The target is a rhodanese-related sulfurtransferase from Rhodobacterales.

Target sequence: MRPDRTRRFVLAGLAASGAAPFAVPSWAQGTGAWSAGQAYDALLNDTARVIDIRSREEWQETGIGAGVWPISMHEARFADRLFAARSHAGERTVGLICATGGRSLSVLGALMRAGYTGYADISEGMLGSGAGPGWIAAGLPVVPLDAALASLPEALT

Starting minibinder sequence: MSSFDRRAREYGREIIRYLAEGGGKKARDLAYITMTVIFEELGGDEEAFSEYIEWFADELLTDEELEKIGMSREEWKEYAEEWMEEVVREFREQ

Predicted complex (target, then binder):
Amino acid sequence: MRPDRTRRFVLAGLAASGAAPFAVPSWAQGTGAWSAGQAYDALLNDTARVIDIRSREEWQETGIGAGVWPISMHEARFADRLFAARSHAGERTVGLICATGGRSLSVLGALMRAGYTGYADISEGMLGSGAGPGWIAAGLPVVPLDAALASLPEALT
Amino acid sequence: MSSFDRRAREYGREIIRYLAEGGGKKARDLAYITMTVIFEELGGDEEAFSEYIEWFADELLTDEELEKIGMSREEWKEYAEEWMEEVVREFREQ
Repeated sequence: MRPDRTRRFVLAGLAASGAAPFAVPSWAQGTGAWSAGQAYDALLNDTARVIDIRSREEWQETGIGAGVWPISMHEARFADRLFAARSHAGERTVGLICATGGRSLSVLGALMRAGYTGYADISEGMLGSGAGPGWIAAGLPVVPLDAALASLPEALT
Repeated sequence: MSSFDRRAREYGREIIRYLAEGGGKKARDLAYITMTVIFEELGGDEEAFSEYIEWFADELLTDEELEKIGMSREEWKEYAEEWMEEVVREFREQ
């Protein structure tokens, strides 16, 4: 049995040249996908918590979104910390953000297949994707990694 | 030891811990999420994931750990491969 090479498949995003047949409709954004701006608004309104799942090196390069929890999928105990974050967030949505949407979509997919609700994918990422410009290009605030780590609840360390 | 090797060892041991400490849905879900992380770390490469499973099983997984989860080394390999196939199928159908 020979496994074929696997490619990451992302929904084809179209250039911002107008209504494209494959653009994500606005009604779909309420089902598990948020823009970076929507995620930040939800943080400000206290209706969400957001986890940045990127590597520590990526965090050091860009900083962390203001109010976002740095919990790396590339470090030990990620699944434990993810479930602890879900519990700590209570009724709030837990948003997942990575660099360009691939990693966060994969984690969300695993959660949805396992039957969990209350998560959202920030499909633009920190750096942008076919879904949009991303947290940084949208001008949303970032803080240094040290500040984000200092704000991380003890239960999530 | 490279940073990848350290993370690969850590992920594998976490899966064993989840399975050894819990028998319920949560334990299996934690293990499944960790398998997804490993697959992403390997760039979504099925062959690389199969090699990881064999490497972990042959080089790192102890007889004591296998006893705690109630599997032989071959049963572990089959279990991990079945989950990889499930993860890959889900990924491809998005």

Every structure and every effect on binding described here is a computational prediction, not a measurement.

## Round 1: R17D/E90I

Binder R17, on helix 1, forms a salt bridge with target D80, while E90, on helix 5, rests against target R113. R17D/E90I is predicted to make binding stronger, and the variant becomes the working design.

D17 gives up the bridge and only grazes target R77, but I90 spreads across target G109, A110 and R113. Glycine and alanine leave a helix surface open to a branched hydrophobic side chain, which may explain the gain, though the two edits are not tested apart.

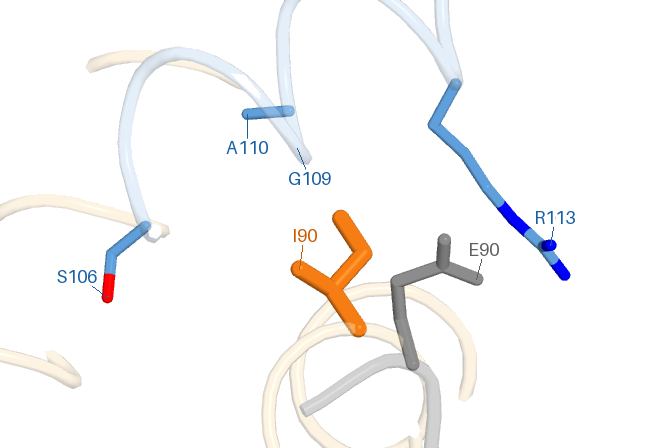
E90I beside target G109, A110 and R113, with the old side chain gray, the new one orange and target residues blue. Each close-up shows one of several predicted models, with close polar atoms joined by dashes; some don't hold up in repeat predictions, and the text doesn't count them.

## Round 2: E40K/E93Y

On binder helix 2, E40 touches target M73 and R103 and hydrogen-bonds to S106. Binder E93, on helix 5, pairs with target R113. In the model, E40K/E93Y weakens binding to the target and is set aside.

K40 keeps the packing but loses the hydrogen bond, and Y93 merely brushes target W27. Placing a positive charge beside the target's R103 is a plausible cost, and the lost salt bridge may add to it.

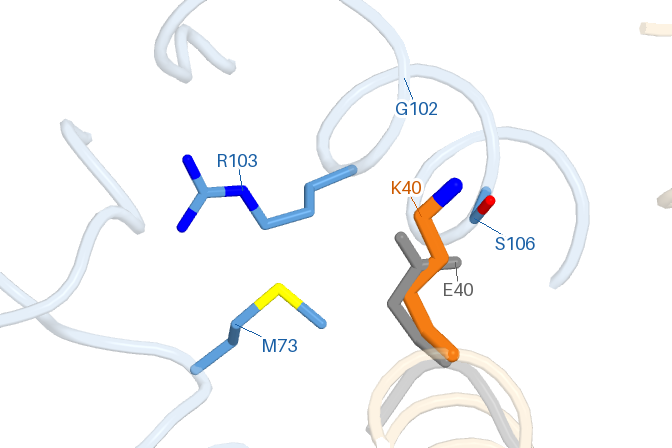
E40K with target M73, R103 and S106.

## Round 3: E21D/I33K

Binder E21, on helix 1, lies at the fringe of target R77. I33, on helix 2, nestles among target F78, A79, A110 and L111. The expected effect of E21D/I33K on affinity is strongly detrimental, so the working design stands.

No reliable bound arrangement emerges. The likelier cause is I33K, since a charged amine in this hydrophobic patch would shed water without finding a partner.

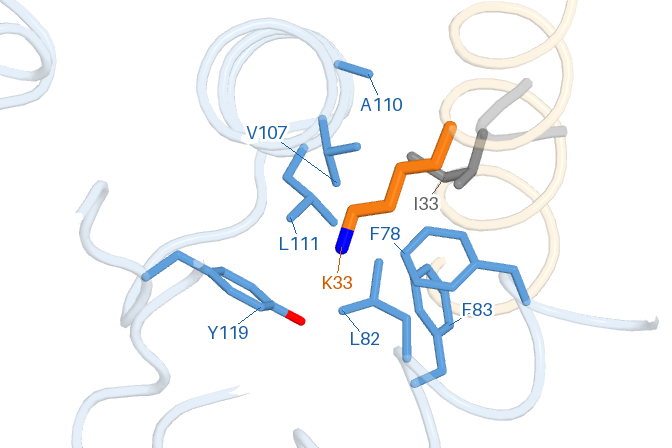
I33K overlaid on the earlier design's pose, near target F78, A110 and L111.

## Round 4: R7K/Q94E

Binder R7, on helix 1, leans on target E75. The C-terminal Q94 touches target L105 and hydrogen-bonds to S106. The short version for R7K/Q94E: binding is predicted to be worse, and neither edit is kept.

Neither new residue holds a steady contact, and the binder shifts, separating its I90 from target G109. Lysine lacks arginine's broad guanidinium group and glutamate lacks glutamine's hydrogen-bond donor, so either end of the chain may have loosened.

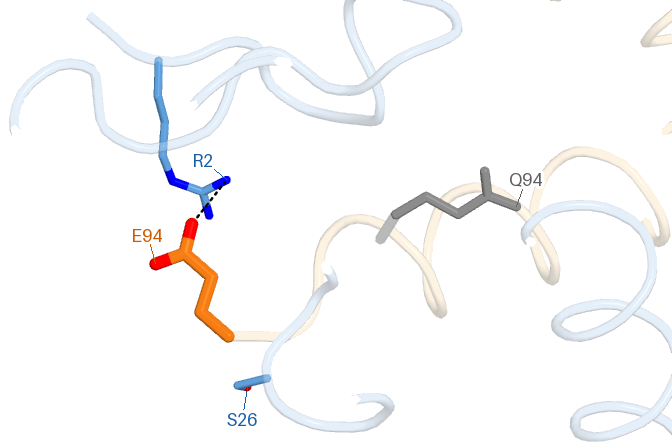
Q94E with target R2 and S26, the old binder overlaid on the new pose.

## Round 5: Y18E/F91H

On helix 1, binder Y18 covers target R77, A79 and D80 and hydrogen-bonds to the D80 backbone. Binder F91, on helix 5, touches target S106. Y18E/F91H makes predicted binding much weaker and is dropped.

The binder moves, leaving both new residues in only faint contact. E18 replaces a broad ring with a negative charge near target D80, probably a poor exchange, and the more polar H91 may also pack less well.

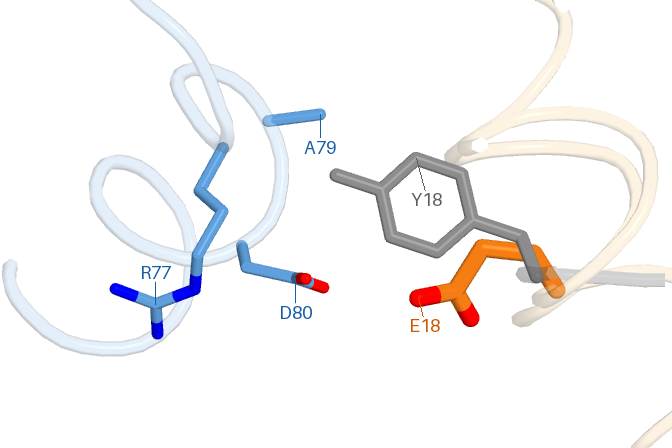
Y18E with target R77, A79 and D80.

## Round 6: D29Y/Y32I

Both positions lie on binder helix 2. D29 touches target F83 and hydrogen-bonds to Y116, while Y32 lies against target A110 and R113. D29Y/Y32I greatly weakens modelled binding to the target and is not carried forward.

Y29 reaches target L82, F83, L111, Y116 and Y119, and I32 meets target A110 and A114. However, the binder shifts and its Y18 and K25 lose hydrogen bonds to the target backbone. The new ring may win local contacts at the expense of the wider fit.

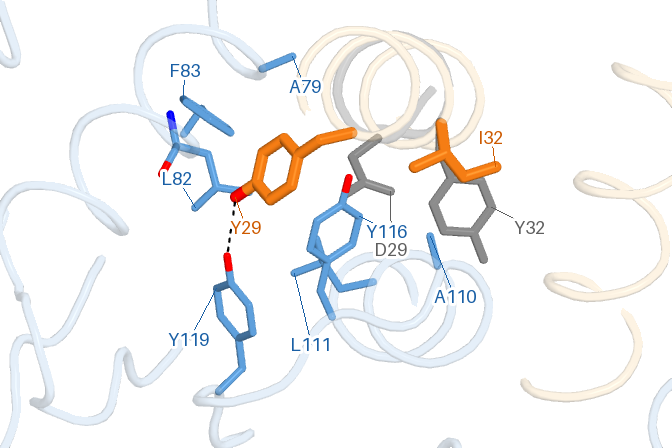
D29Y/Y32I near target F83, A110, Y116 and Y119, the old binder overlaid on the new pose.

## Round 7: E14W/E21L

Binder E14, on helix 1, touches target A76 and R77 and hydrogen-bonds to the R77 backbone. E21 is only marginally in contact with that arginine. The computed effect of E14W/E21L on affinity is severely detrimental, and the working design stays.

In a shifted pose, W14 rests on target E75 and A76 without the hydrogen bond, and L21 finds no lasting partner. Removing both carboxylates near target R77 probably sacrifices polar attraction that hydrophobic bulk cannot replace.

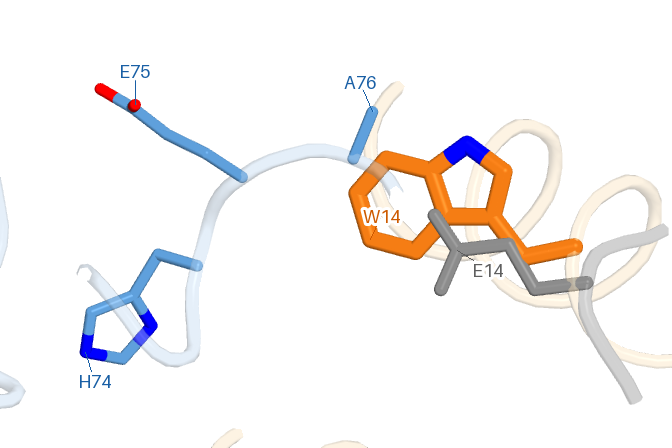
E14W with target H74, E75 and A76, the old binder overlaid on the new pose.

## Round 8: E14D/A20V

Binder E14 again starts against target A76 and R77, bonded to the latter's backbone. A20, also on helix 1, has no stable target contact. For E14D/A20V, the prediction comes down to better binding, and both edits enter the working design.

D14 keeps the same contacts as the binder settles into a new position, while V20 stays off the interface. A shorter, less flexible acid may hold the backbone bond more economically, though an indirect contribution from V20 remains possible.

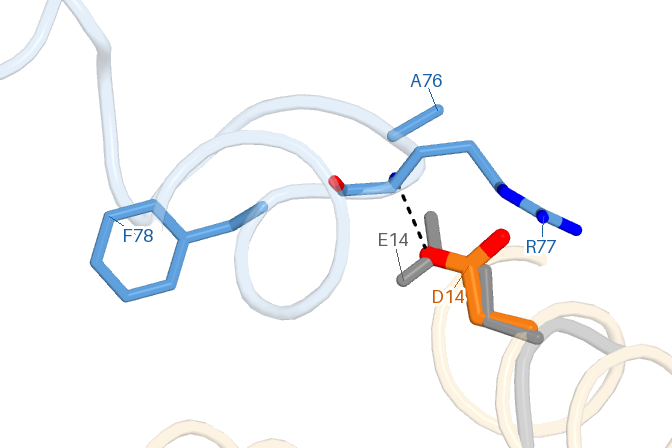
E14D with target A76, R77 and F78, the old binder overlaid on the new pose.

## Round 9: Y18N/L30D

Binder Y18 spans target R77, A79 and D80, and L30, on helix 2, sits against target A79 and F83. Y18N/L30D is expected to make binding far weaker and is discarded.

N18 scarcely reaches target D80, and the binder is displaced. D30 still meets target A79 and F83 but brings its charge close to D80. Lost ring packing and repulsion between acids probably both contribute.

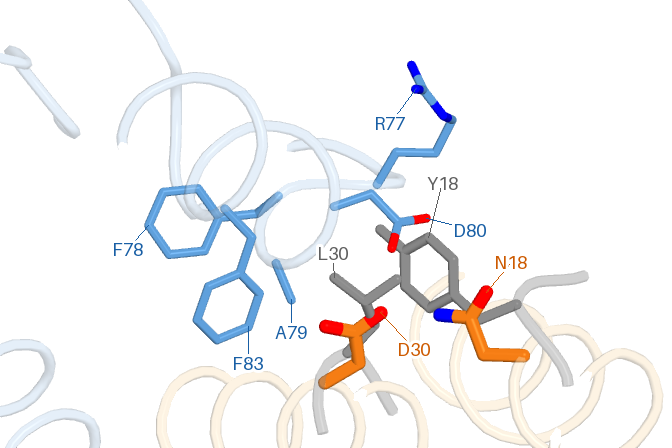
Y18N/L30D with target R77, A79, D80 and F83.

## Round 10: R13E/T36V

Binder R13, on helix 1, has no consistent target partner, while T36, on helix 2, touches target S106 and A110. R13E/T36V leaves predicted binding to the target about unchanged, and the working design is retained.

E13 remains out of contact, and V36 packs where threonine did. Valine and threonine have similar shapes, which suggests that the hydroxyl adds little here.

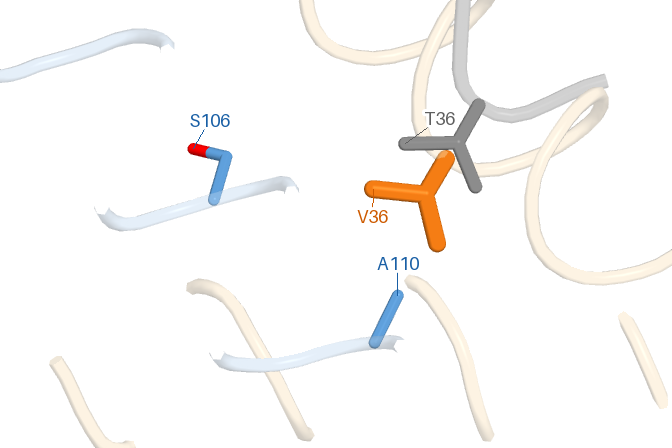
T36V with target S106 and A110.

## Round 11: V37S/E65D

Binder V37, on helix 2, lies against target M73 and F78. E65, on helix 4, makes no regular contact with the target. The modelled effect of V37S/E65D on affinity is beneficial, and the pair is adopted.

S37 trades that packing for a hydrogen bond to the backbone of target M73. Binder R7 also gains a bond to the target's H74 backbone, and binder Y11 bonds to both backbones. With D65 still off the interface, the likely explanation is that a small hydroxyl side chain suits this loop's exposed polar groups.

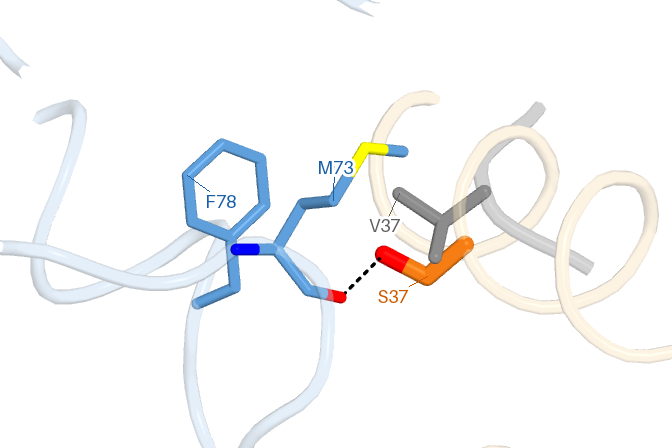
V37S with target M73 and F78.

## Round 12: R7F/L30V

Binder R7 now touches target H74 and bonds to its backbone, while L30 contacts target A79 and F83. In short, R7F/L30V is predicted to bind much worse and is left behind.

F7 cannot donate the hydrogen bond and loses steady contact. V30 keeps its partners, but the binder shifts and its Y18 slips off target R77 and A79. Either the missing loop bond or valine's shorter reach could be responsible.

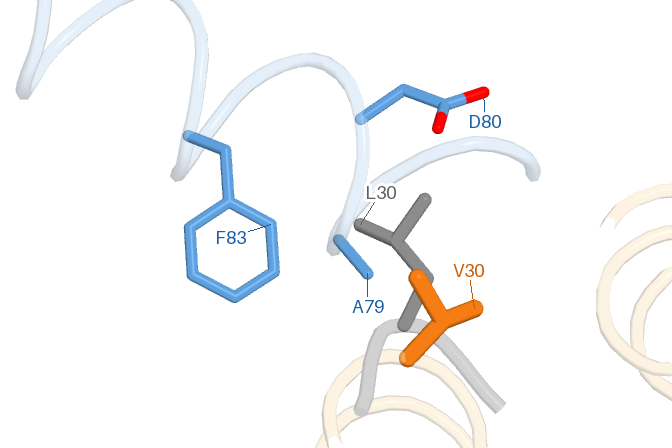
L30V with target A79, D80 and F83.

## Round 13: D14F/E40K

Binder D14 hydrogen-bonds to the backbone of target R77, and E40 lies against target H74 and R103. D14F/E40K makes computed binding far weaker, so neither edit stays.

The model cannot place this variant with confidence. Each edit removes an acid beside a target arginine, and phenylalanine offers no substitute for the backbone bond. This fits rounds 2 and 7, without showing which loss matters more.

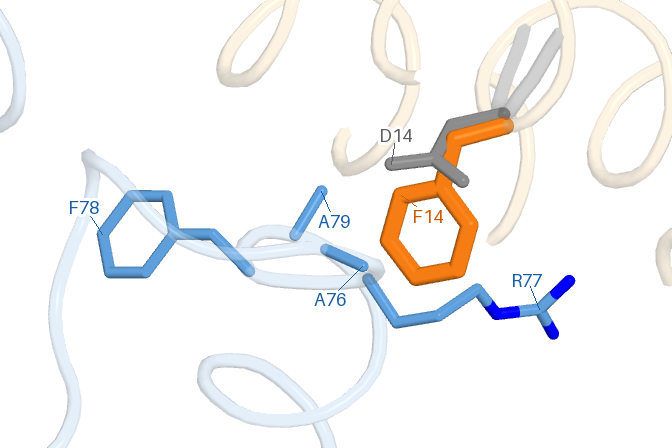
D14F overlaid on the earlier design's pose, near target A76, R77 and F78.

## Round 14: D29K/E93Y

Binder D29 hydrogen-bonds to target Y116, and E93 forms a salt bridge with target R113. D29K/E93Y is predicted to weaken binding to the target sharply and is not kept.

K29 bonds to the backbone of target A114 instead, while binder K25 loses its own bond there and the pose changes. Y93 has no stable partner. As in round 6, a longer residue at position 29 may unsettle its neighbours.

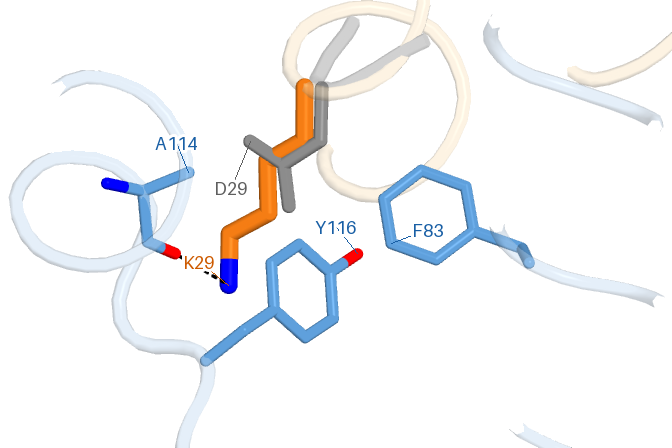
D29K with target F83, A114 and Y116.

## Round 15: R89E/Q94E

On helix 5, binder R89 sits near the like-charged target R113. Binder Q94 touches target G102 and L105 and hydrogen-bonds to G102 and S106. No appreciable effect on affinity is expected from R89E/Q94E, and the working design stands.

E89 forms a salt bridge with target R113, whereas E94 loses the hydrogen bonds. A gain and a loss may cancel, or both positions may matter little.

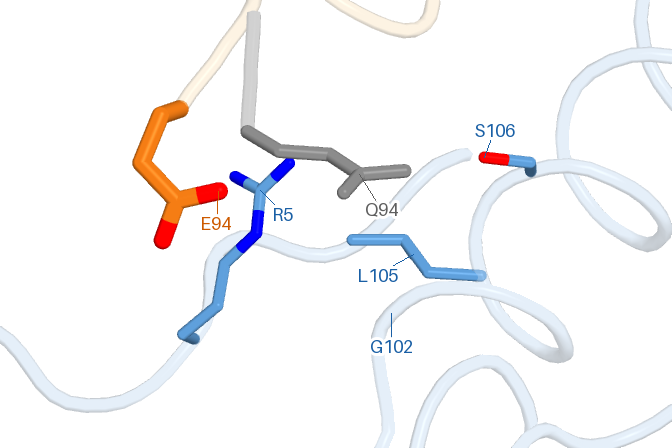
Q94E with target G102, L105 and S106.

## Round 16: E86W/E93Y

Binder E86 and E93, both on helix 5, each form a salt bridge with target R113. The short version for E86W/E93Y: likely no change in modelled binding, and the edits are not adopted.

In an altered pose, W86 lies on target V24 and R113 and bonds to the G109 backbone, while Y93 has no steady contact. Both bridges thus appear dispensable, at least with tryptophan present. This points toward E40K and D29K as the main costs in rounds 2 and 14.

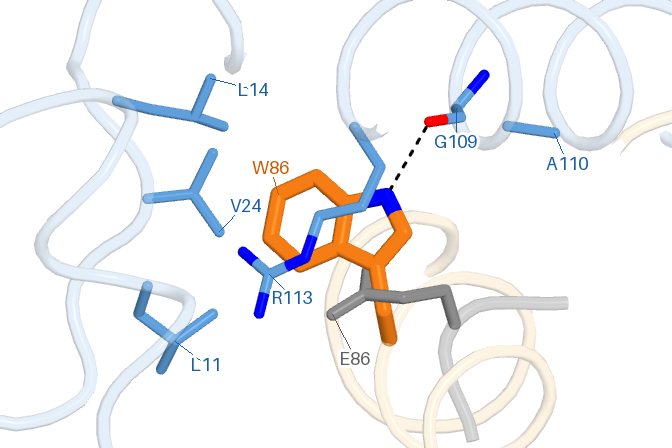
E86W with target V24, G109 and R113, the old binder overlaid on the new pose.

## Round 17: D29S/I33W

Binder D29 bonds to target Y116, and I33 occupies the patch formed by target F78, A79, A110 and L111. D29S/I33W makes binding much weaker in the prediction, and the working design remains.

No dependable pose is found. Tryptophan is hydrophobic but probably too large for the space isoleucine fills, and serine may fail to replace aspartate's hydrogen bond.

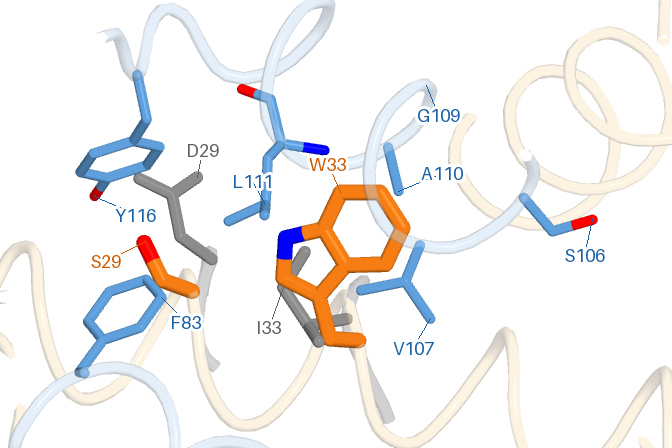
D29S/I33W overlaid on the earlier design's pose, near target F83, A110, L111 and Y116.

## Round 18: D14Y/Y18W

Binder D14 and Y18 hydrogen-bond to the backbones of target R77 and D80, respectively, and Y18 also covers target R77 and A79. D14Y/Y18W weakens predicted binding to the target and is set aside.

Y14 touches target A76 and R77, W18 touches only target D80, and both backbone bonds vanish as the binder shifts. Larger rings apparently cannot reproduce the original pair's hydrogen-bonding geometry.

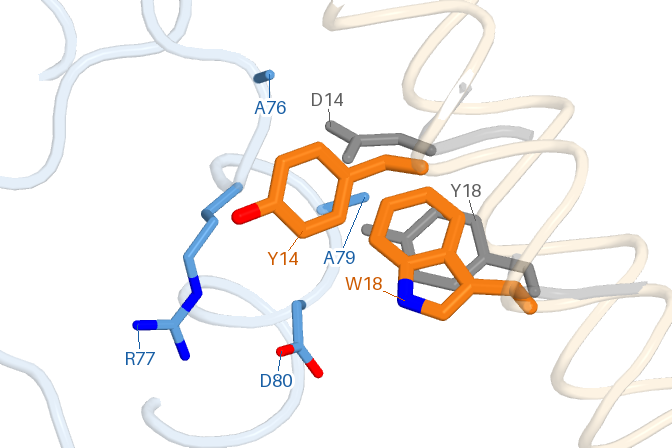
D14Y/Y18W with target A76, R77, A79 and D80, the old binder overlaid on the new pose.

## What the target wants

The best design is the working design from round 11, carrying E14D/R17D/A20V/V37S/E65D/E90I. It is predicted to bind far better than the starting design, through a confidently modelled interface.

Final sequence: MSSFDRRAREYGRDIIDYLVEGGGKKARDLAYITMTSIFEELGGDEEAFSEYIEWFADELLTDEDLEKIGMSREEWKEYAEEWMEEVVRIFREQ

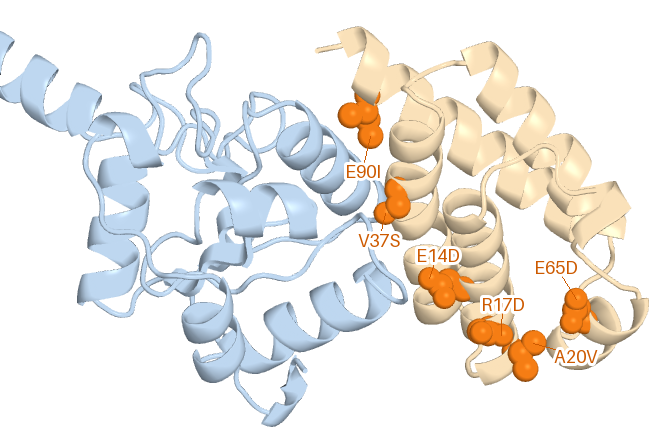
The final complex, with the target pale blue, the binder pale orange and side chains that differ from the start shown as orange spheres.

The predictions favor a closely fitted hydrophobic centre. Binder I33 fills the patch at target F78, A79, A110 and L111, L30 covers target A79 and F83, and I90 lies over target G109 and A110. Medium-sized aliphatic side chains suit these sites.

Around that centre, they favor hydrogen bonds to the target backbone: binder R7, Y11 and S37 along target M73 and H74, a short acid at position 14 for target R77, and tyrosine at position 18 for target D80. Binder D29 supplies a compact acceptor for target Y116, and E40 an acid beside target R103. Binder positions 13 and 36 and the charged residues around target R113 appear more forgiving.

The predictions disfavor charge at binder positions 30 and 33, extra bulk at 14, 29 and 33, lysine at 40, and replacement of R7 or Y18. Because every edit is made as part of a pair, these preferences are inferences, firmest where several rounds agree.